# Nanobody variants against a DUF4440 domain-containing protein

The target is a DUF4440 domain-containing protein from Actinomycetes.

Target sequence: MTTEIEMTARTPEDLLPLITEAINAGDPSTVVRYFDEEACFVQSDGVRVRGHAALLAMYEQRLALRPEISTHAAKIIRAGDLALVTNVWTTRLRNGEIGGQDLFNGVATMVLRRQDDDSWRILVDDSDS

Starting nanobody, numbered sequentially along the chain: DVQLVESGGGLVQPGGSLRLSCAASGFTKPPFLMGWFRQAPGKEREFIGAIIGKLGGTHYAVSEKGRFTISRDNSKNTLYLQMNSLRPEDTAVYYCAAVVVEFTDDTPTFNDYWGQGTLVTVSS

Folding the sequences together gives this model.
């Protein structure tokens, strides 16, 4: 059984694979732990989702559809306690003719922030920039 | 009976514009996705864009961003595709599609619905 400590991002490079795995596992509580307590997620329609409670509600709804995502960090730029990540992502649904294809694509611009315990979490996720 | 009926196709010159319509009926609950696809002769059907989820967020294929706009009129149950700056390579049959999600024991199933298609020909 993997503990939260073992699944903690110790570098900016660790973050994207870890949160991707949590999303694909359908685990919204674990997904939210990769976000800074003050995080802001910007949805594709421009709606901003702020803080862990709202993020949990959002991921509960999204992960109920059991999506399968793929992510690729095209660029990581670290400056002290902050890192800028360009995430090229795809999302597909697991069944149906339409849902079984990589129809949903985009580029997210993310700011990660180092935490007091030296882990890295998402502070800003502009998910369809 | 779920039905999707496209209209608005036709012949247009390069650089022109068209607006396609998709009249929807027979849905007992809002679709998870309503969107547009196209299929050019001899090619596989390709995604153009869709309105997804309860909030109605719009997503476009990267290659089509900026020229095509998807909108919805809920009072008429109609989805639109506004196409601008048309090129000969946009020649295709354009399809409206919808996806309805159903849950059985918390497991989602996605049911796809397709219209008959409307032909758009871009030619001088």
């Amino acid at each position: 059984m993997t503990t939260e400590i073992e699944m903690t991002a110790r570098t900016p490079e660790d973050l994207l694979p870890l949160i991707t795995e949590a999303i694909n596992a359908g685990d919204p509580s674990t997904v939210v732990r990769y976000f800074d307590e003050e995080a802001c997620f910007v949805q594709s329609d421009g709606v901003r989702v702020r803080g862990h409670a709202a993020l949990l509600a959002m991921y509960e709804q999204r992960l109920a559809l059991r999506p399968e995502i793929s992510t690729h960090a095209a660029k990581i730029i670290r400056a002290g306690d902050l890192a800028l990540v360009t995430n090229v992502w795809t999302t597909r649904l697991r069944n149906g003719e339409i849902g079984g294809q990589d129809l949903f694509n985009g580029v997210a611009t993310m700011v990660l922030r180092r935490q007091d315990d030296d882990s890295w979490r998402i502070l800003v996720d502009d998910s369809d920039s | 009976d779920v039905q999707l009926v496209e209209s608005g196709g036709g012949l247009v010159q390069p650089g022109g514009s068209l607006r396609l319509s998709c009249a929807a009926s027979g849905f007992t609950k809002p679709p998870f996705l309503m969107g547009w696809f196209r299929q050019a002769p001899g090619k596989e059907r390709e995604f153009i864009g869709a309105i997804i989820g309860k909030l109605g967020g719009t997503h476009y294929a990267v290659s089509e961003k900026g020229r095509f706009t998807i909108s919805r009129d809920n009072s008429k149950n109609t989805l639109y595709l506004q196409m601008n700056s048309l090129r000969p390579e946009d020649t295709a049959v354009y399809y409206c599609a919808a996806v309805v999600v159903e849950f059985t024991d918390d497991t989602p199933t996605f049911n796809d619905y397709w219209g008959q298609g409307t032909l758009v020909t871009v030619s001088s």

All structures and binding effects here are computed, and only experiments could confirm them.

## F103Y

The edit adds a hydroxyl to F103 in the binder's CDR3, whose ring only grazes target A64 and L65. The candidate is predicted to bind better and becomes the incumbent.

Y103 hydrogen-bonds to target R66, and the pose shifts. Binder F32 trades target L93 for A64, binder L33 moves from target F104 to L65, binder F47 picks up target F104, and binder F37 leaves target L103. The new bond plausibly helps, though the repacking may matter too.

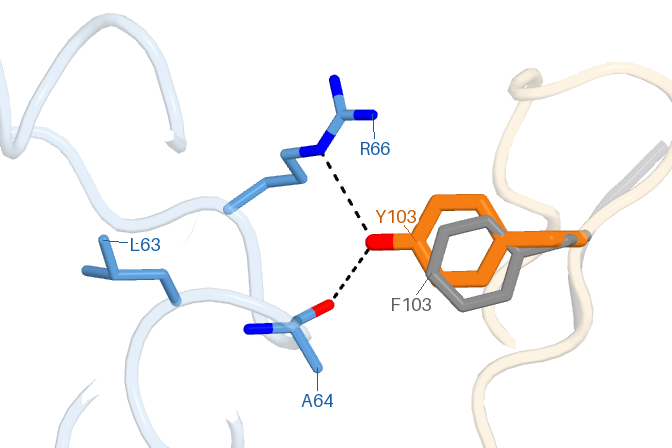
F103Y near target L63, A64 and R66, with the old binder laid onto the new pose (old side chain gray, new one orange, target residues blue). The close-ups each come from a single predicted structure, whose polar contacts are dashed; only those that persist from model to model count as bonds in the text.

## G53T/T58R/A98W

In CDR2, G53 brushes target Q61, while T58 rests against target D45 and hydrogen-bonds to it through both backbone and side chain. A98 in CDR3 just reaches target I98. The predicted loss is large, and the incumbent stays.

No reliable pose emerges. Arginine might seem to suit an aspartate, but it gives up threonine's short-range hydroxyl bond, and the other edits add bulk where space may be limited.

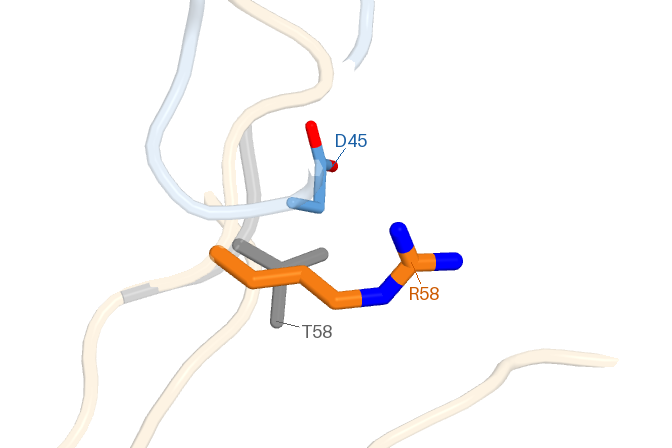
T58R beside target D45, with the variant laid onto the earlier pose.

## L33M/I52D/K54N

L33 in CDR1 lies against target L65. In CDR2, I52 contacts target R62 and L65, and the K54 backbone hydrogen-bonds to target Q61. This candidate is expected to be a far weaker binder and is dropped.

It cannot be placed with confidence. I52D is a reasonable suspect, since a carboxylate beside a leucine is costly to desolvate even with an arginine nearby, but its effect is not isolated.

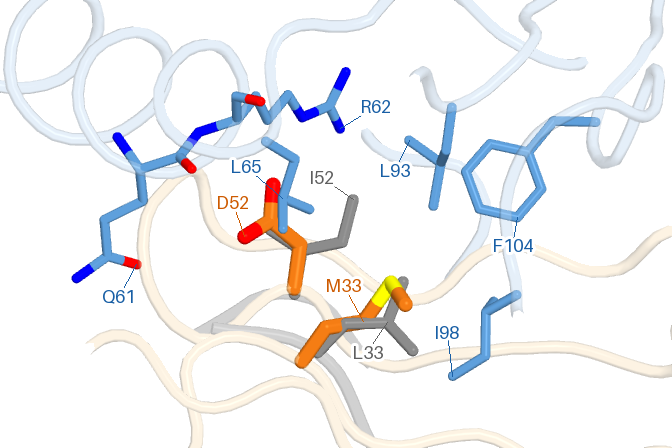
L33M and I52D overlaid on the earlier pose, near target R62, L65 and F104.

## A98V/D112L

Both edits are in CDR3. A98 has marginal contact with target I98, while D112 lies along target G96, E97 and I98 and hydrogen-bonds to the backbone of E97 and I98. The pair is predicted to be very harmful, so neither edit is kept.

With no dependable pose, the cause is open. Valine may crowd the base of CDR3, or leucine may fit the target loop too poorly to repay the lost hydrogen bonds.

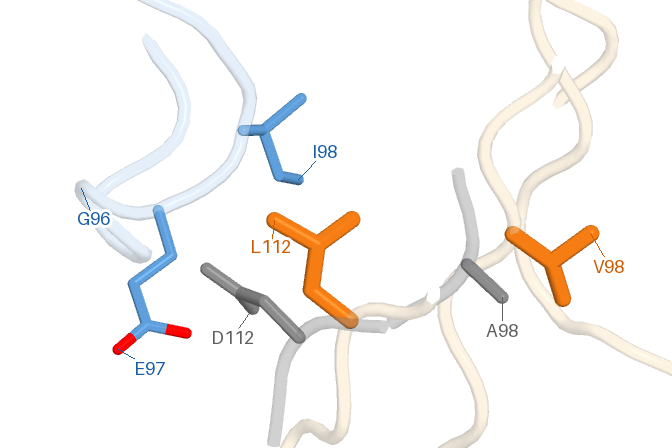
D112L and A98V with target G96, E97 and I98.

## A98R/D106T

In CDR3, A98 sits at the fringe of target I98, and D106 has no lasting target contact in the incumbent. The candidate is predicted to bind far worse and is set aside.

Its placement is uncertain, and lost contacts do not explain the result. A long, charged side chain at binder position 98 may disturb the nanobody's own packing, although D106T could contribute.

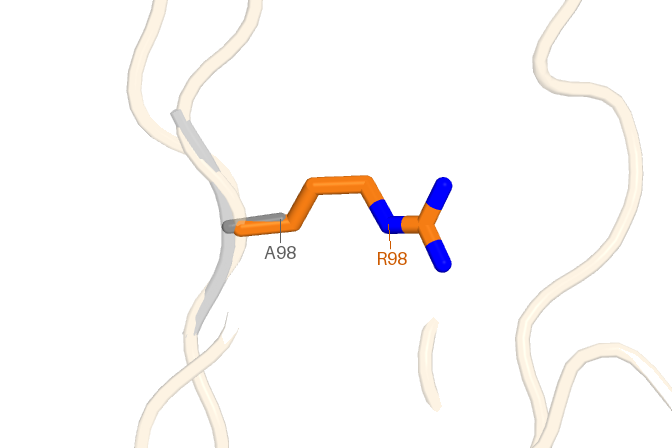
A98R laid onto the earlier pose, with no target residue close enough to draw.

## G57D

G57 in CDR2 makes only glancing contact with target Q43 and D45. Aspartate here brings a large predicted loss, and glycine stays.

The complex has no well-defined pose. The edit probably puts a negative charge too near target D45, and the loop may also need glycine's small size or backbone freedom.

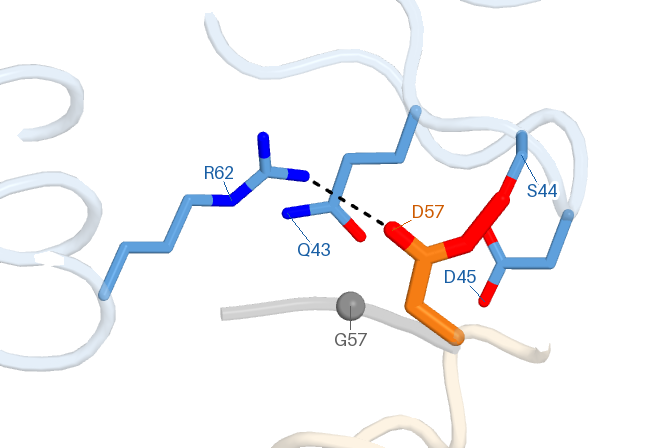
G57D among target Q43, S44, D45 and R62.

## L55N/D112I

L55 in CDR2 leans on target A57 and Q61, and its backbone hydrogen-bonds to target Q43 and Q61. Binder D112 bonds to the backbone of target E97 and I98. Together the edits are predicted to be very harmful, leaving the incumbent unchanged.

No trustworthy pose results. Asparagine may be too polar for the helix surface that leucine covers, but its effect cannot be separated from that of D112I.

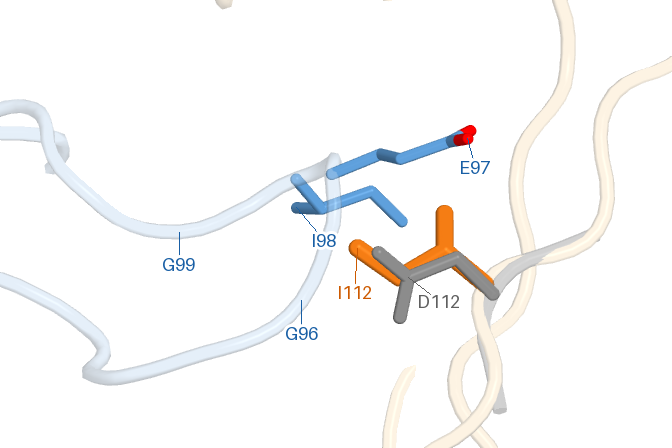
D112I superposed on the earlier pose, beside target G96, E97, I98 and G99.

## T58K/H59Y/V99E

In CDR2, T58 hydrogen-bonds to target D45 and H59 lies against target F104. V99 in CDR3 contacts target I98. The result is expected to be a much weaker binder and is not carried forward.

There is no convincing pose, and each edit has a plausible cost. Lysine removes threonine's hydroxyl, tyrosine needs more room than histidine, and glutamate brings charge to a hydrophobic contact.

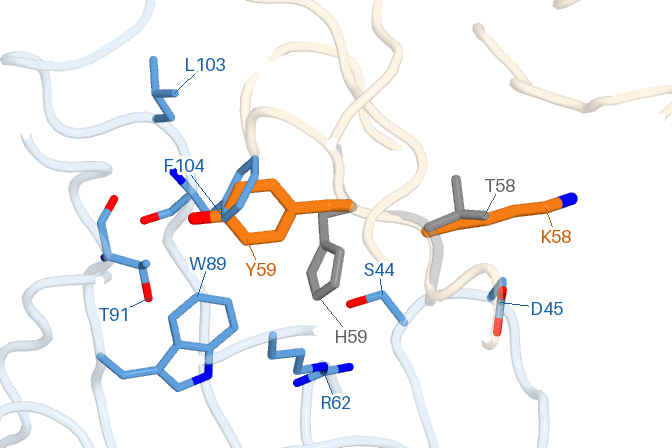
H59Y and T58K laid onto the earlier pose, near target S44, D45, R62 and F104.

## P108E

P108 in CDR3 rests against target R66. Glutamate is predicted to be harmless, with binding about the same, and the incumbent keeps proline.

E108 preserves the packing and adds a salt bridge to target R66. That ion pair may only repay the cost of desolvation and of losing proline's rigidity.

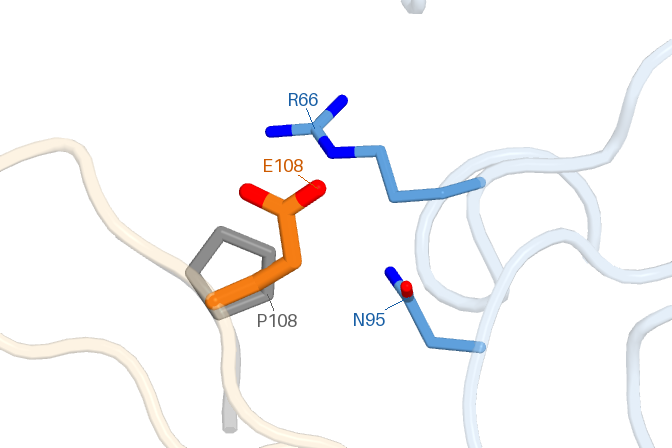
P108E with target R66 and N95.

## F110M

The ring of F110 in CDR3 sits against target L65, R66 and N95. With methionine the candidate is predicted to bind much worse, so the edit is discarded.

No binding mode is clearly defined. Because the edit stands alone, it suggests that hydrophobicity is not enough here: a flexible chain probably cannot replace a broad, rigid ring.

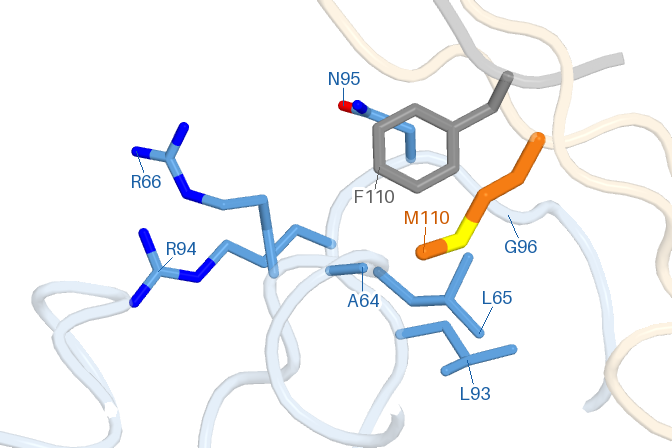
F110M amid target L65, R66, L93 and N95.

## K54G/G56S

Both CDR2 residues hydrogen-bond through their backbones, K54 to target Q61 and G56 to target Q61 and R62. A large predicted loss follows, and the incumbent stands.

The candidate finds no reliable position on the target. Backbone bonds depend on loop shape, so adding a glycine at one site and removing one at another may upset the conformation that presents them.

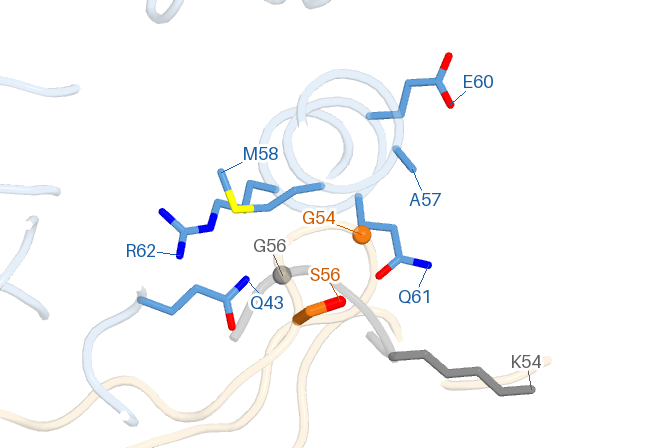
G56S and K54G overlaid on the earlier pose, near target Q43, Q61 and R62.

## I52L/F110Y

I52 in CDR2 contacts target R62 and L65, and F110 in CDR3 contacts target L65, R66 and N95. These chemically conservative edits are together predicted to be very harmful, and the candidate is dropped.

Without a dependable pose, neither edit can be singled out. Leucine branches differently and may fit the target helix poorly, while the effect of tyrosine's hydroxyl may depend on its surroundings.

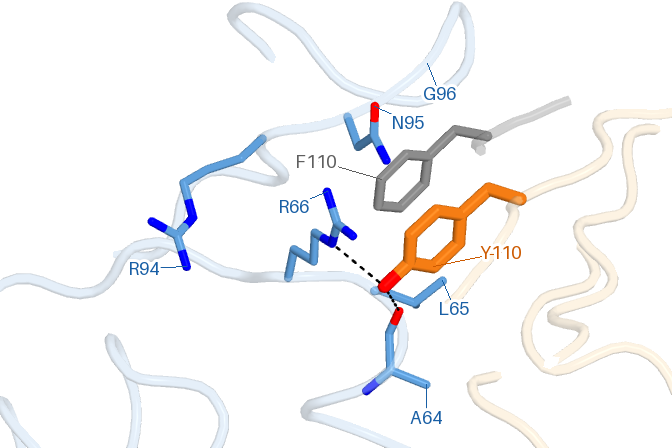
F110Y near target L65, R66 and N95.

## H59Y

H59 in CDR2, which lies against target F104, is now edited alone. The candidate is expected to be a far weaker binder, and histidine is retained.

The pose is unresolved, but the larger ring may not fit beside target F104. This edit could by itself account for the predicted loss with T58K/H59Y/V99E, so that candidate says little about its other edits.

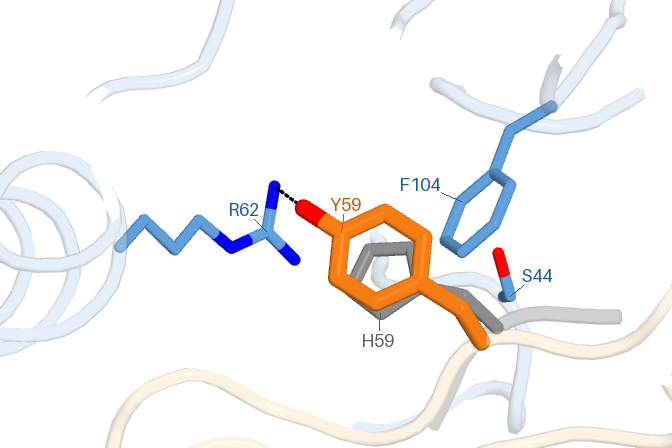
H59Y with target S44, R62 and F104.

## F32S/Y103I

F32 in CDR1 covers target A64 and L65, and Y103 in CDR3 hydrogen-bonds to target R66. The predicted gain is large, and both edits enter the incumbent.

S32 still touches target L65, I103 has no persistent target contact, and binder D112 stops packing against target E97. These reduced contacts do not explain the result. Removing a bulky ring may let the loops settle more easily against the helix, but neither edit is tested alone.

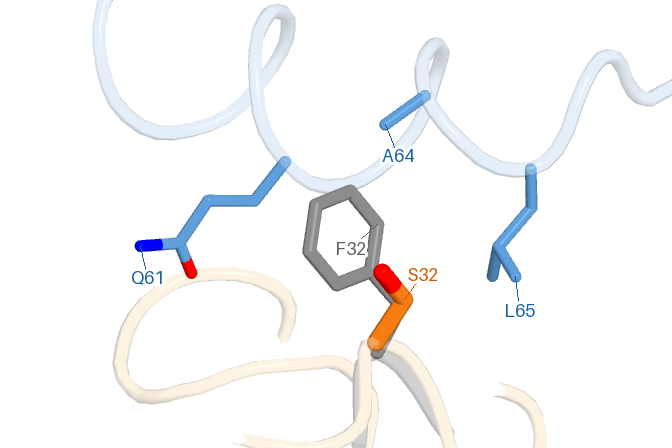
F32S beside target Q61, A64 and L65.

## I103Y/D112S

In the incumbent's CDR3, I103 makes no steady contact, while D112 hydrogen-bonds to target N95 and rests on target I98. This candidate is predicted to bind better and takes over as the incumbent.

Y103 packs against target A64 and hydrogen-bonds to its backbone. S112 only skims target N95, E97 and I98, and binder V99 loses contact with target L65. Tyrosine's new contacts may help, as F103Y suggests, and so may removing a negative charge near target E97.

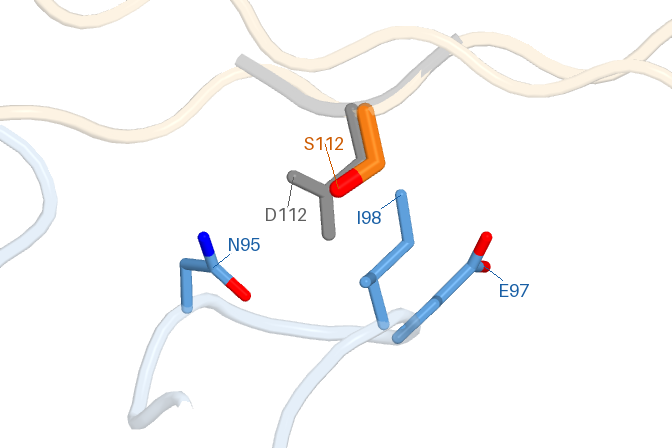
D112S with target N95, E97 and I98.

## L33N/I52Y/Y103S

L33 in CDR1 and I52 in CDR2 both contact target L65, with I52 also reaching target R62. Y103 in CDR3 lies on target A64 and bonds to its backbone. The combination is predicted to bind far worse and is not kept.

No credible pose is found. Asparagine makes a hydrophobic contact polar, tyrosine may overfill the space at binder position 52, and serine is probably too short to reach target A64.

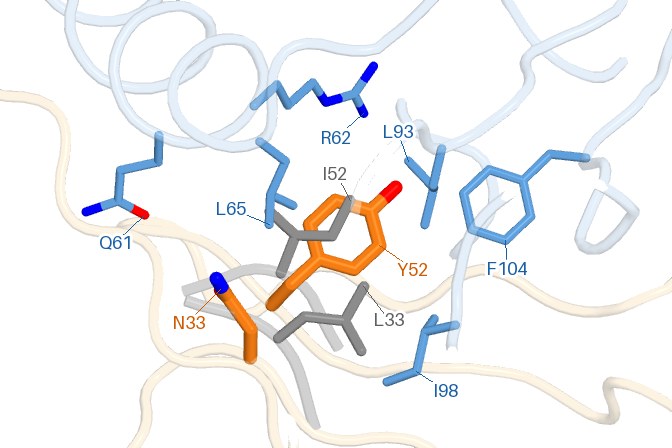
I52Y and L33N superposed on the earlier pose, near target R62, L65 and F104.

## L55V/F110Y/S112V

L55 in CDR2 lies on target A57 and Q61, with backbone bonds to target Q43 and Q61. In CDR3, F110 contacts target L65, R66 and N95, and S112 grazes target N95, E97 and I98. The set is predicted to be helpful and is carried into the incumbent.

V55 keeps leucine's contacts. Y110 hydrogen-bonds to the backbone of target L65 and still packs against L65 and N95, while binder Y103 takes over the packing on target R66. V112 sits against target E97 and I98. The added bond and packing are plausible causes, though no edit is isolated. Since tyrosine is accommodated here, I52L looks the likelier problem in I52L/F110Y, with the caveat that the backgrounds differ.

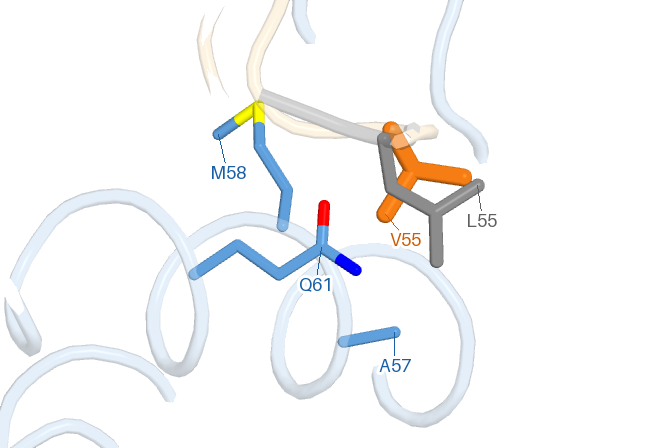
L55V beside target A57, M58 and Q61.

## The best design: F32S/L55V/F103Y/F110Y/D112V

This incumbent ranks highest in the series. It has a confidently modelled interface and is predicted to bind far better than the start.

Final sequence: DVQLVESGGGLVQPGGSLRLSCAASGFTKPPSLMGWFRQAPGKEREFIGAIIGKVGGTHYAVSEKGRFTISRDNSKNTLYLQMNSLRPEDTAVYYCAAVVVEYTDDTPTYNVYWGQGTLVTVSS

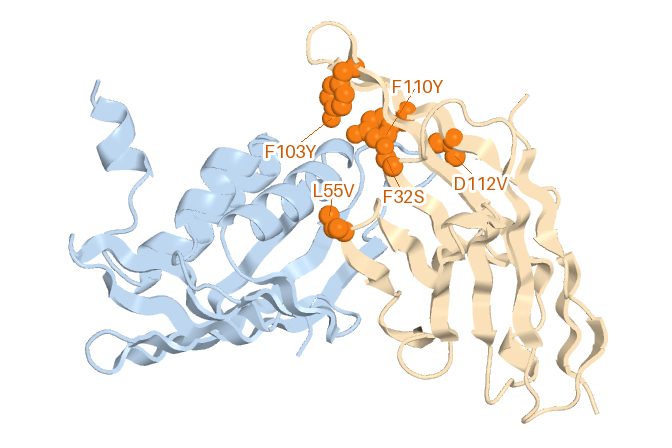
The whole final complex, with the target pale blue, the binder pale orange and side chains that differ from the start as orange spheres.

## What this target wants from a binder

The predictions favor hydrophobic cover for target L65, supplied by binder L33, I52, V101 and an aromatic ring at 110, with a small serine alongside at 32. Tyrosines at binder 103 and 110 add hydrogen bonds to the backbone of target A64 and L65. Around target E97 and I98, the favored surface is uncharged and largely nonpolar: binder F37, V99, V112 and W114.

In CDR2, the predictions favor preserving the backbone bonds from positions 54 to 56 to target Q43, Q61 and R62. That goes with an aliphatic residue at binder 55, glycines at 56 and 57, and T58 facing target D45. Binder H59 and framework F47 meet target F104, and framework K65 forms a salt bridge with target D128.

The clearest edits to avoid are G57D, H59Y and F110M, each predicted to be very harmful alone. Every candidate that enlarges binder A98 or replaces I52 also shows a large predicted loss, though always alongside other edits. An extra salt bridge from binder 108 to target R66 brings no predicted gain.